Biochemist: The target is a bacterial polymerase nucleotidyl transferase domain-containing protein: MKVNGTLAISDGALEAFCRKWKIQEFALFGSVLRDDFGPDSDVDVLVSFQPGAEWDLFDVVDMQNELATVFGRKVDLFDRGAVEQSRNPFRRRGILRNARVVYARG

The starting binder is a nanobody, numbered sequentially along its chain: QVQLVESGGGLVQPGGSLRLSCAASRSLASIDVVGWYRQAPGKERESVASHTIGRSIRYADSVKGRFTISRDNAKNTVYLQMNSLKPEDTAVYYCTTLIFGSLKISWGQGTQVTVSS

Co-folded model of the target and the binder:
Amino acid sequence: MKVNGTLAISDGALEAFCRKWKIQEFALFGSVLRDDFGPDSDVDVLVSFQPGAEWDLFDVVDMQNELATVFGRKVDLFDRGAVEQSRNPFRRRGILRNARVVYARG
Amino acid sequence: QVQLVESGGGLVQPGGSLRLSCAASRSLASIDVVGWYRQAPGKERESVASHTIGRSIRYADSVKGRFTISRDNAKNTVYLQMNSLKPEDTAVYYCTTLIFGSLKISWGQGTQVTVSS
Repeated sequence: MKVNGTLAISDGALEAFCRKWKIQEFALFGSVLRDDFGPDSDVDVLVSFQPGAEWDLFDVVDMQNELATVFGRKVDLFDRGAVEQSRNPFRRRGILRNARVVYARG
Repeated sequence: QVQLVESGGGLVQPGGSLRLSCAASRSLASIDVVGWYRQAPGKERESVASHTIGRSIRYADSVKGRFTISRDNAKNTVYLQMNSLKPEDTAVYYCTTLIFGSLKISWGQGTQVTVSS
């Protein structure tokens, strides 16, 4: 799929990643969705996990490394559940209003 | 987010010991997971140890029984005690932290450990 004017990713690679890591929903947010996305910009992603998924530091590092291959650049992961429960309304609103879902488990 | 600075690396003979330290720029009490990774020349970076606060500690199989991760919240410091060192332990060691809400991992600059006769 084409993410923005300069970035495209494999639908198959994204789907394989989401199935492997028990992703319920995968969304993009931040500069990757705006005109100010540049060569040094990280890709910000918002994920929710299926019930019962429990991941530790080693798993999160593996996810980020695999996503860096999928997107061809550094990816910052955010947990949707934790963002929704955040008491920082600017962070919560800024992320959730601008998120674009690109994978959802059917 | 969290700046991390490692120290305590150096040259040591096989069978020796070293203790690595990692100073964090914010309180460790606000950090959910601390850990260590290492990267040997020509190899991919690999996991060494992790400690989720209030939960179990996980070690790579190659270091179990020889390495111990710990944290001192009063000194805002994470440690890696390395005993019975082997030439295969030669690597740059990186301190890591994770905060579950962001899932963002912070990395230190690394400290060199060389195990050589």

Where do they meet?

Structural biologist: The structures and binding effects here are a model's predictions, plausible but unmeasured. The binder's CDR loops and framework cover a target helix bearing L57, F58, V60 and V61. CDR2 reaches the acidic target loop residues E54 and D56, while CDR3 runs beside the target strand from L77 to D79.

Biochemist: If we make F100Y in CDR3, do we lose predicted affinity?

Structural biologist: No, predicted affinity is kept. F100 grazes target W55 and D79. Tyrosine hydrogen-bonds to the W55 backbone without evident benefit, so F100 stays.

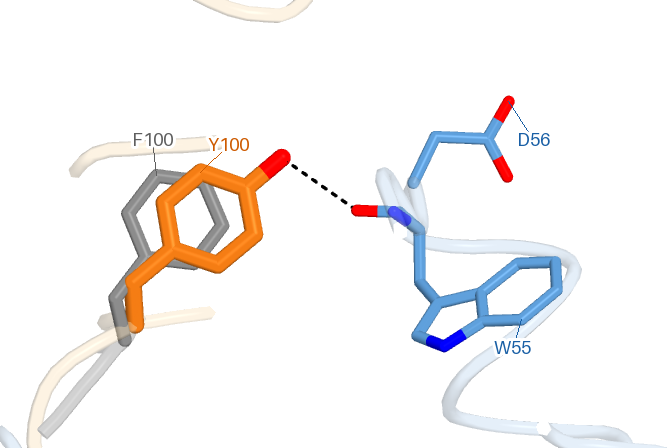
F100Y near target W55 and D56, with the old side chain gray, the new one orange and target residues blue. Only one of the repeated predictions is pictured each time, with dashes for its possible hydrogen bonds; the text follows the consensus of the predictions, so the two can differ.

Biochemist: Is R55Y in CDR2 a neutral change for modelled binding?

Structural biologist: No, it's predicted to be very detrimental. Arginine forms a salt bridge with target E54, and the tyrosine design has no reliable placement. Losing a flexible, positive side chain beside an acidic loop may be the cause.

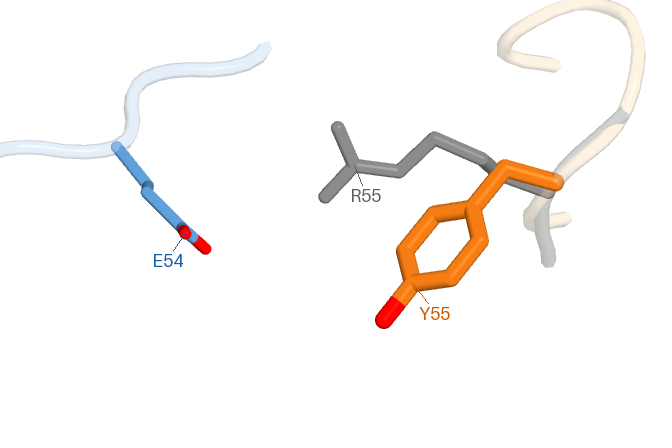
R55Y laid onto the earlier pose, beside target E54.

Biochemist: Say what G35P+L98V does to the interaction.

Structural biologist: It greatly loosens the predicted interaction, leaving no dependable pose. Beforehand, G35 in CDR1 brushes target L57, and L98 in CDR3 rests on L57 and V60. Proline might distort the backbone, or valine might fall short; the pair doesn't separate these.

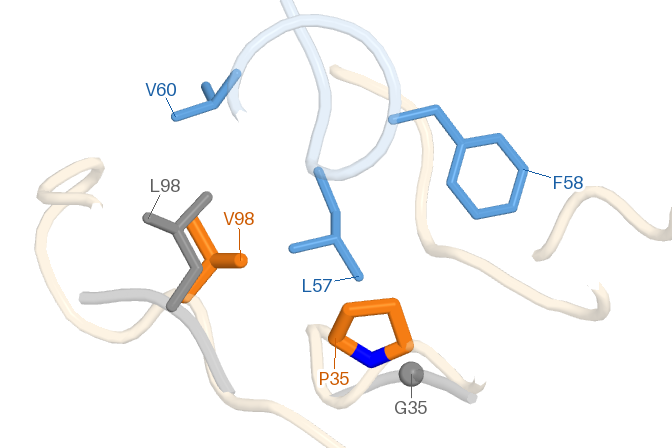
G35P+L98V laid onto the earlier pose, with target L57, F58 and V60.

Biochemist: What would you expect from S56P in CDR2?

Structural biologist: Expect roughly unchanged binding. Neither serine nor proline keeps contact with the target, and the loop seems to accept the stiffer residue.

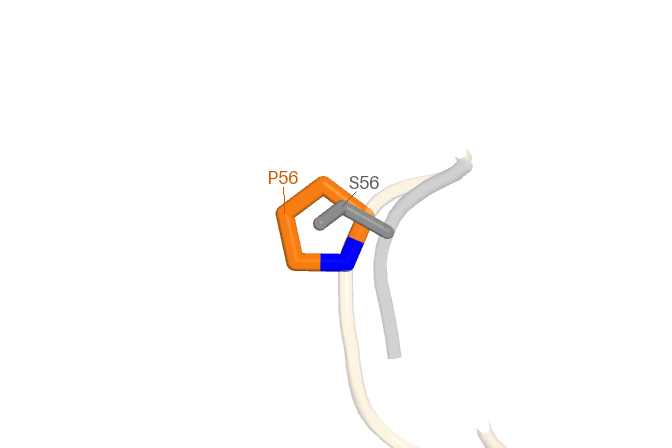
S56P, with no target residue near enough to draw.

Biochemist: Is predicted binding enhanced by S102Y in CDR3?

Structural biologist: No, it's predicted to be essentially unaltered. Serine lies against target F78. Tyrosine keeps that contact and adds packing and a hydrogen bond with target R91, so extra contacts need not improve a design.

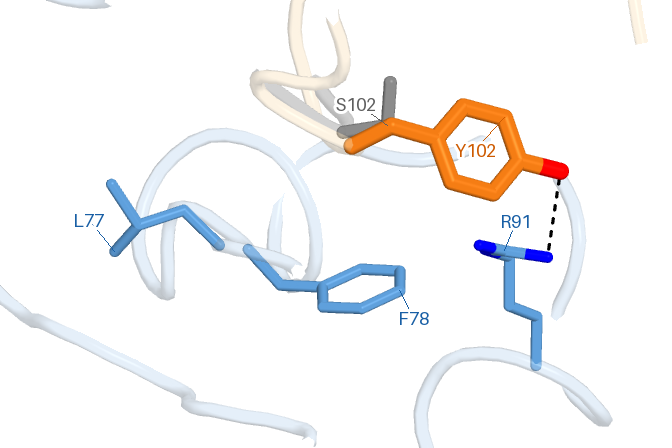
S102Y with target L77, F78 and R91.

Biochemist: Is the L103M design expected to bind worse?

Structural biologist: No, about equally in the model. This CDR3 leucine sits against target F49, V60, L77 and D79, with a backbone hydrogen bond to Q64. Methionine, similarly hydrophobic, preserves all but the D79 contact.

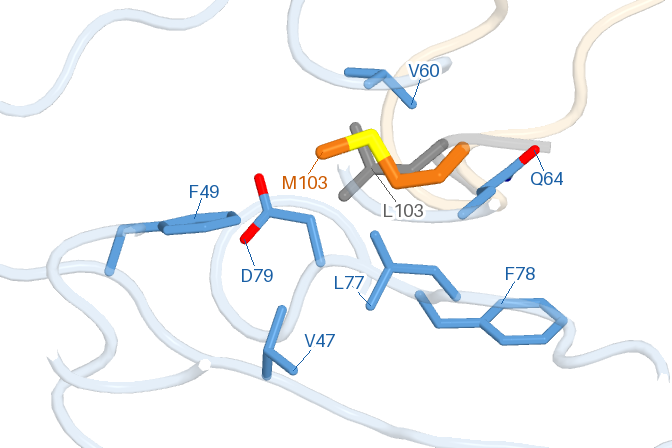
L103M among target F49, V60, Q64, L77 and D79.

Biochemist: If we make I105D in CDR3, do we lose predicted affinity?

Structural biologist: No, computed affinity holds, though the pose shifts. Isoleucine covers target L57, V60, V61 and Q64; aspartate instead forms a salt bridge with target R91. Binder V33 and Y37 lose packing on the helix, while binder S50 and L98 gain contact with target D56, and S50 hydrogen-bonds to the L57 backbone. These changes may offset each other.

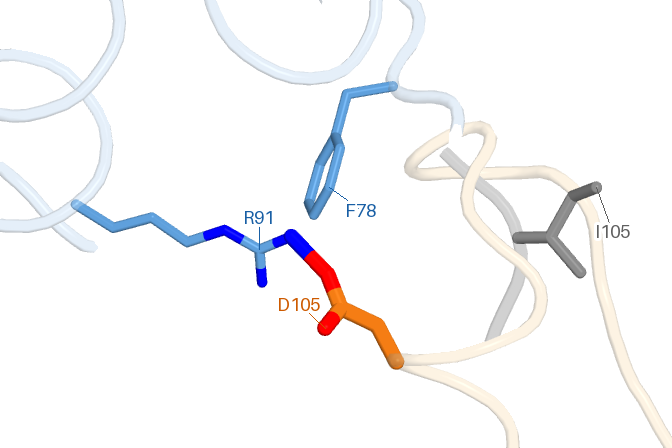
I105D with target F78 and R91, the old binder laid onto the new pose.

Biochemist: Is K104M in CDR3 a neutral change?

Structural biologist: Yes, it's predicted to be neutral. Lysine sits near another positive charge, target K74. Methionine removes that pairing and just skims target L77, suggesting the repulsion costs little.

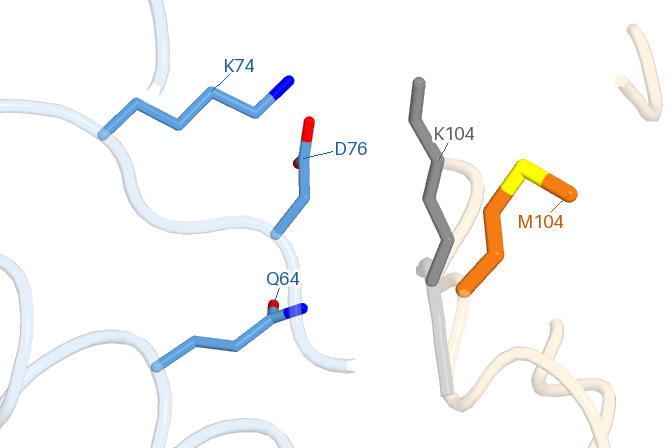
K104M near target Q64, K74 and D76.

Biochemist: Say what R55F does to the interaction.

Structural biologist: It loosens the modelled interaction severely, with no trustworthy pose. Like tyrosine, phenylalanine cannot form the salt bridge to target E54. An aromatic ring appears a poor substitute for arginine here.

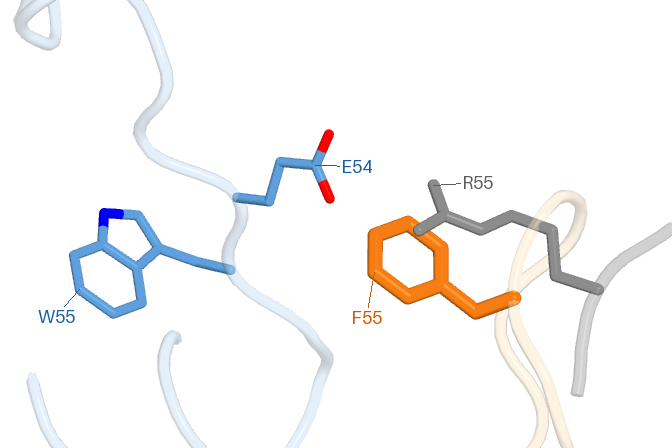
R55F laid onto the earlier pose, beside target E54 and W55.

Biochemist: What would you expect if S102V were applied?

Structural biologist: Expect about the same binding. Serine's packing against target F78 gives way to glancing contacts with L77, F78 and A82. This position seems tolerant, and the starting sequence remains the best design so far.

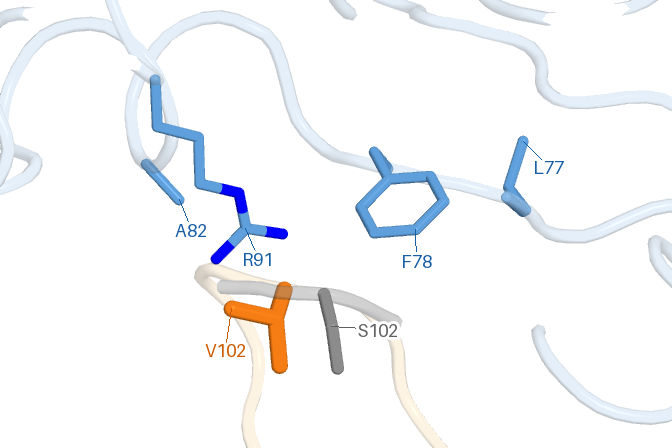
S102V with target L77, F78, A82 and R91.

Biochemist: Is modelled binding enhanced by F100L?

Structural biologist: Yes, it's predicted to be enhanced. Phenylalanine grazes target W55 and D79, and the smaller leucine grazes only W55, so the contacts don't explain the gain. F100L is carried forward in the best design so far.

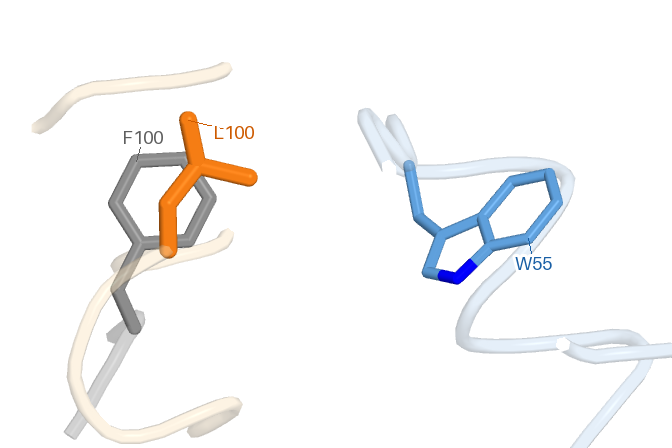
F100L beside target W55.

Biochemist: With T96A+G101F added in CDR3, is that design expected to bind worse?

Structural biologist: No, it's predicted to bind better. Position 96 meets target L57 either way. G101 only skirts target D79 and A82, whereas phenylalanine lies on the target helix at G81, A82 and Q85. Binder R55 also picks up packing and its salt bridge with target E54, while binder S50 loses contact with target L57. The ring's added coverage may help, but neither mutation is isolated. Both carry forward.

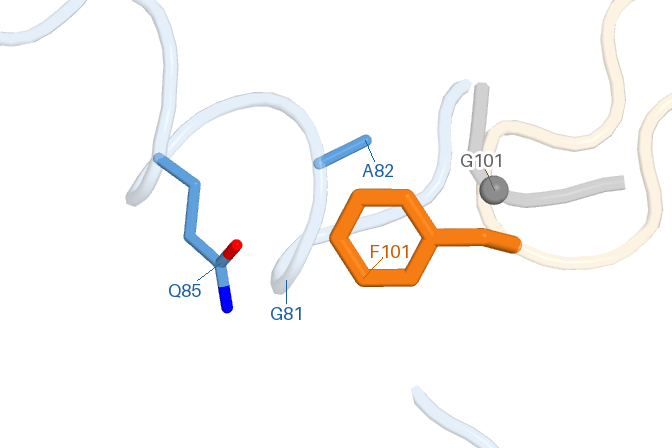
G101F against target G81, A82 and Q85.

Biochemist: If we make R55H+L103R, do we lose predicted affinity?

Structural biologist: Yes, predicted affinity falls sharply, and no convincing pose emerges. R55 pairs with target E54, and histidine is shorter and mostly uncharged. L103 contacts target F49, L77 and D79, a largely hydrophobic setting that may suit arginine poorly. Either mutation could be responsible.

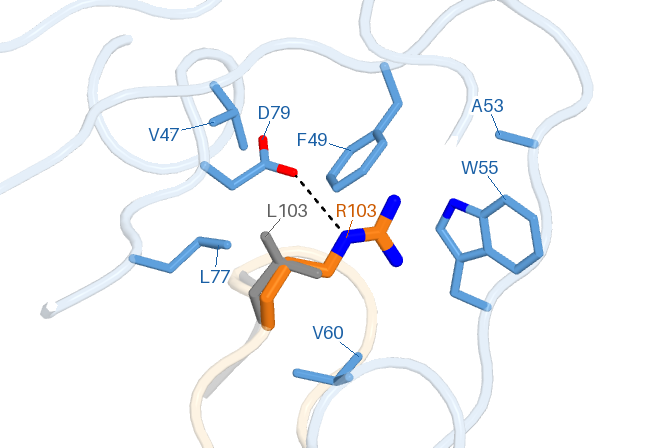
L103R among target F49, W55, V60, L77 and D79.

Biochemist: Is G35K neutral as far as modelled binding goes?

Structural biologist: No, it's computed to be strongly detrimental, with no settled placement. Glycine lightly touches target L57. A long, charged side chain probably fits badly beside that leucine; the earlier proline design is also consistent with a need for glycine.

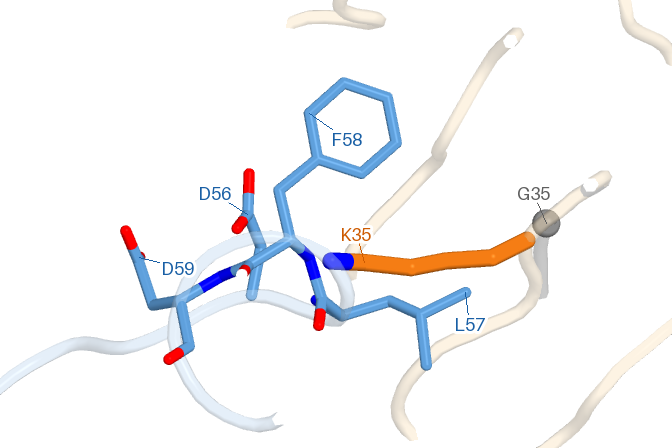
G35K laid onto the earlier pose, with target D56, L57, F58 and D59.

Biochemist: Say what A96T+L98F does to the interaction.

Structural biologist: The predicted interaction becomes far looser, and the pose uncertain. Beforehand, A96 meets target L57, and L98 meets L57 and V60. Earlier designs accommodate T96, so I suspect the bulkier ring at 98, though it isn't tested alone.

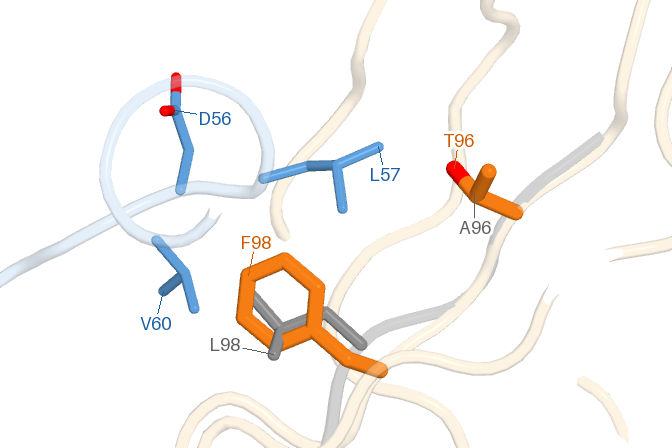
A96T+L98F laid onto the earlier pose, with target D56, L57 and V60.

Biochemist: What would you expect from S50N+R55M in CDR2?

Structural biologist: Expect much weaker binding. S50 contacts target F58; asparagine adds D56, L57 and a hydrogen bond to the L57 backbone. Methionine, however, scarcely reaches target E54, giving up arginine's packing and salt bridge. The other R55 mutations make that the likelier cause, leaving asparagine's own effect unknown.

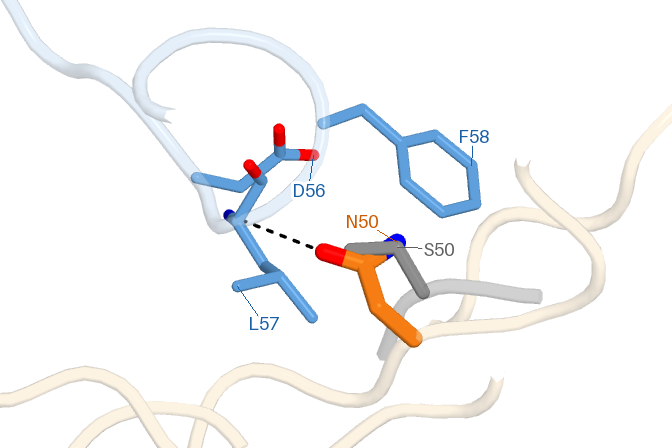
S50N with target D56, L57 and F58.

Biochemist: Is predicted binding enhanced by F101V?

Structural biologist: No, it's essentially unaltered in the model. The ring's packing on target G81, A82 and Q85 becomes faint contact with D79 and A82. So the ring seems dispensable, although F101 stays.

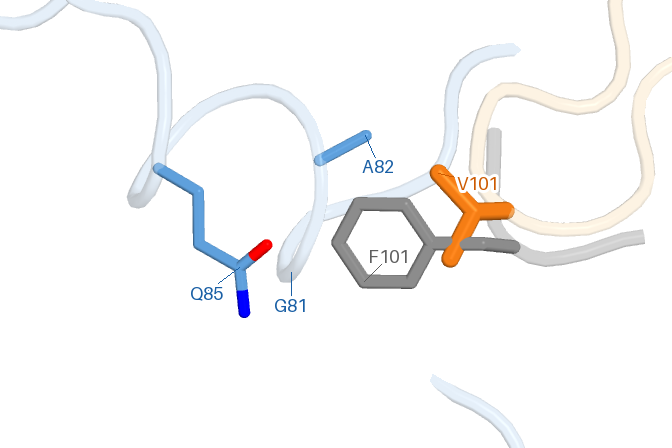
F101V near target G81, A82 and Q85.

Biochemist: Is the design with V33P in CDR1 expected to bind worse?

Structural biologist: No, it's predicted to bind about equally. Both small, nonpolar residues rest on target L57. Binder I105 gains contact with target Q64, and binder A96 loses L57. The mutation isn't carried forward.

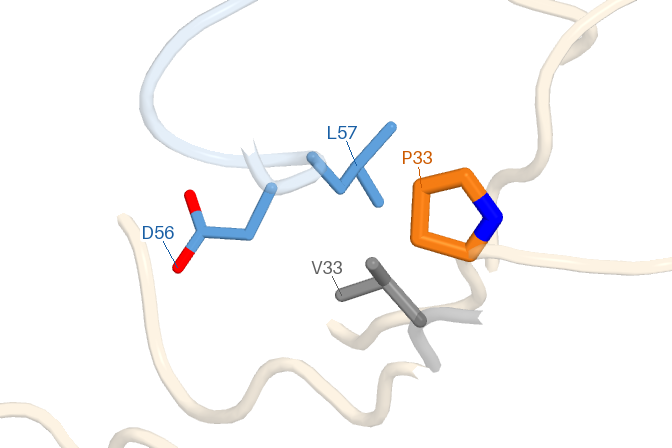
V33P beside target D56 and L57.

Biochemist: If we make V33S, do we lose predicted affinity?

Structural biologist: No, we gain predicted affinity, and V33S is kept. Serine preserves valine's contact with target L57 and hydrogen-bonds to its backbone, which neither the valine nor the proline side chain can do. That may explain the gain, but other contacts adjust too. Binder T52 meets target D56, binder L100 settles on target W55, and binder R55 hydrogen-bonds to the target E54 backbone, while binder L103 leaves target L77.

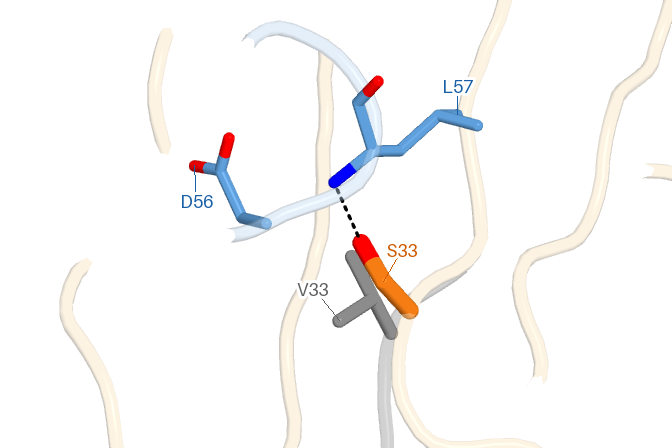
V33S beside target D56 and L57.

Biochemist: Which design is best overall?

Structural biologist: The one carrying V33S+T96A+F100L+G101F, predicted to bind far better than the start, with a confidently modelled interface: QVQLVESGGGLVQPGGSLRLSCAASRSLASIDSVGWYRQAPGKERESVASHTIGRSIRYADSVKGRFTISRDNAKNTVYLQMNSLKPEDTAVYYCATLILFSLKISWGQGTQVTVSS

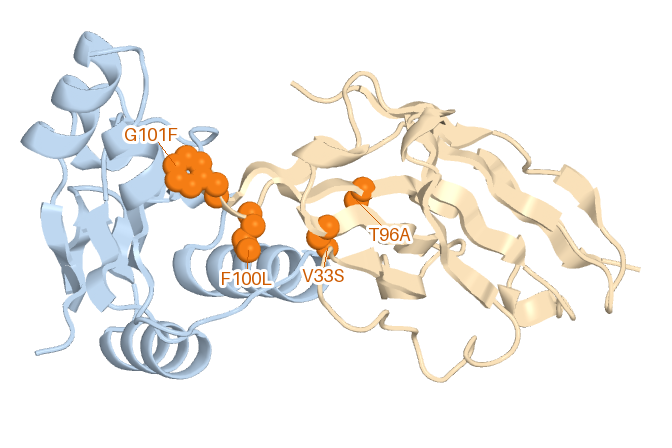
The final complex, target pale blue and binder pale orange, with side chains that differ from the start as orange spheres.

Biochemist: What does this target want from a binder?

Structural biologist: The predictions favor hydrophobic cover for target L57, F58, V60 and V61, supplied by binder Y37, A96, L98, I105 and W107, although I105D is tolerated with a shifted pose. Beside that patch, they favor a small hydrogen-bonding serine at binder position 33.

Facing the acidic loop, they favor arginine. Binder R58 forms salt bridges with target D56 and D59, though no mutation tests it. Every design replacing binder R55 fares far worse. In the final design, R55 hydrogen-bonds to the backbones of target E54 and W55 without the salt bridge, so its reach and hydrogen bonding may matter alongside its charge.

In CDR3, the predictions favor leucine over phenylalanine at 100, and accept leucine or methionine at 103. A96 and F101 help as a pair, though valine serves about as well at 101. Positions 56, 102 and 104 tolerate the mutations tried.

They argue against replacing R55 or putting lysine at 35. Less certainly, since the evidence comes from paired mutations, they also disfavor proline at 35, resizing L98 and placing a charge at 103.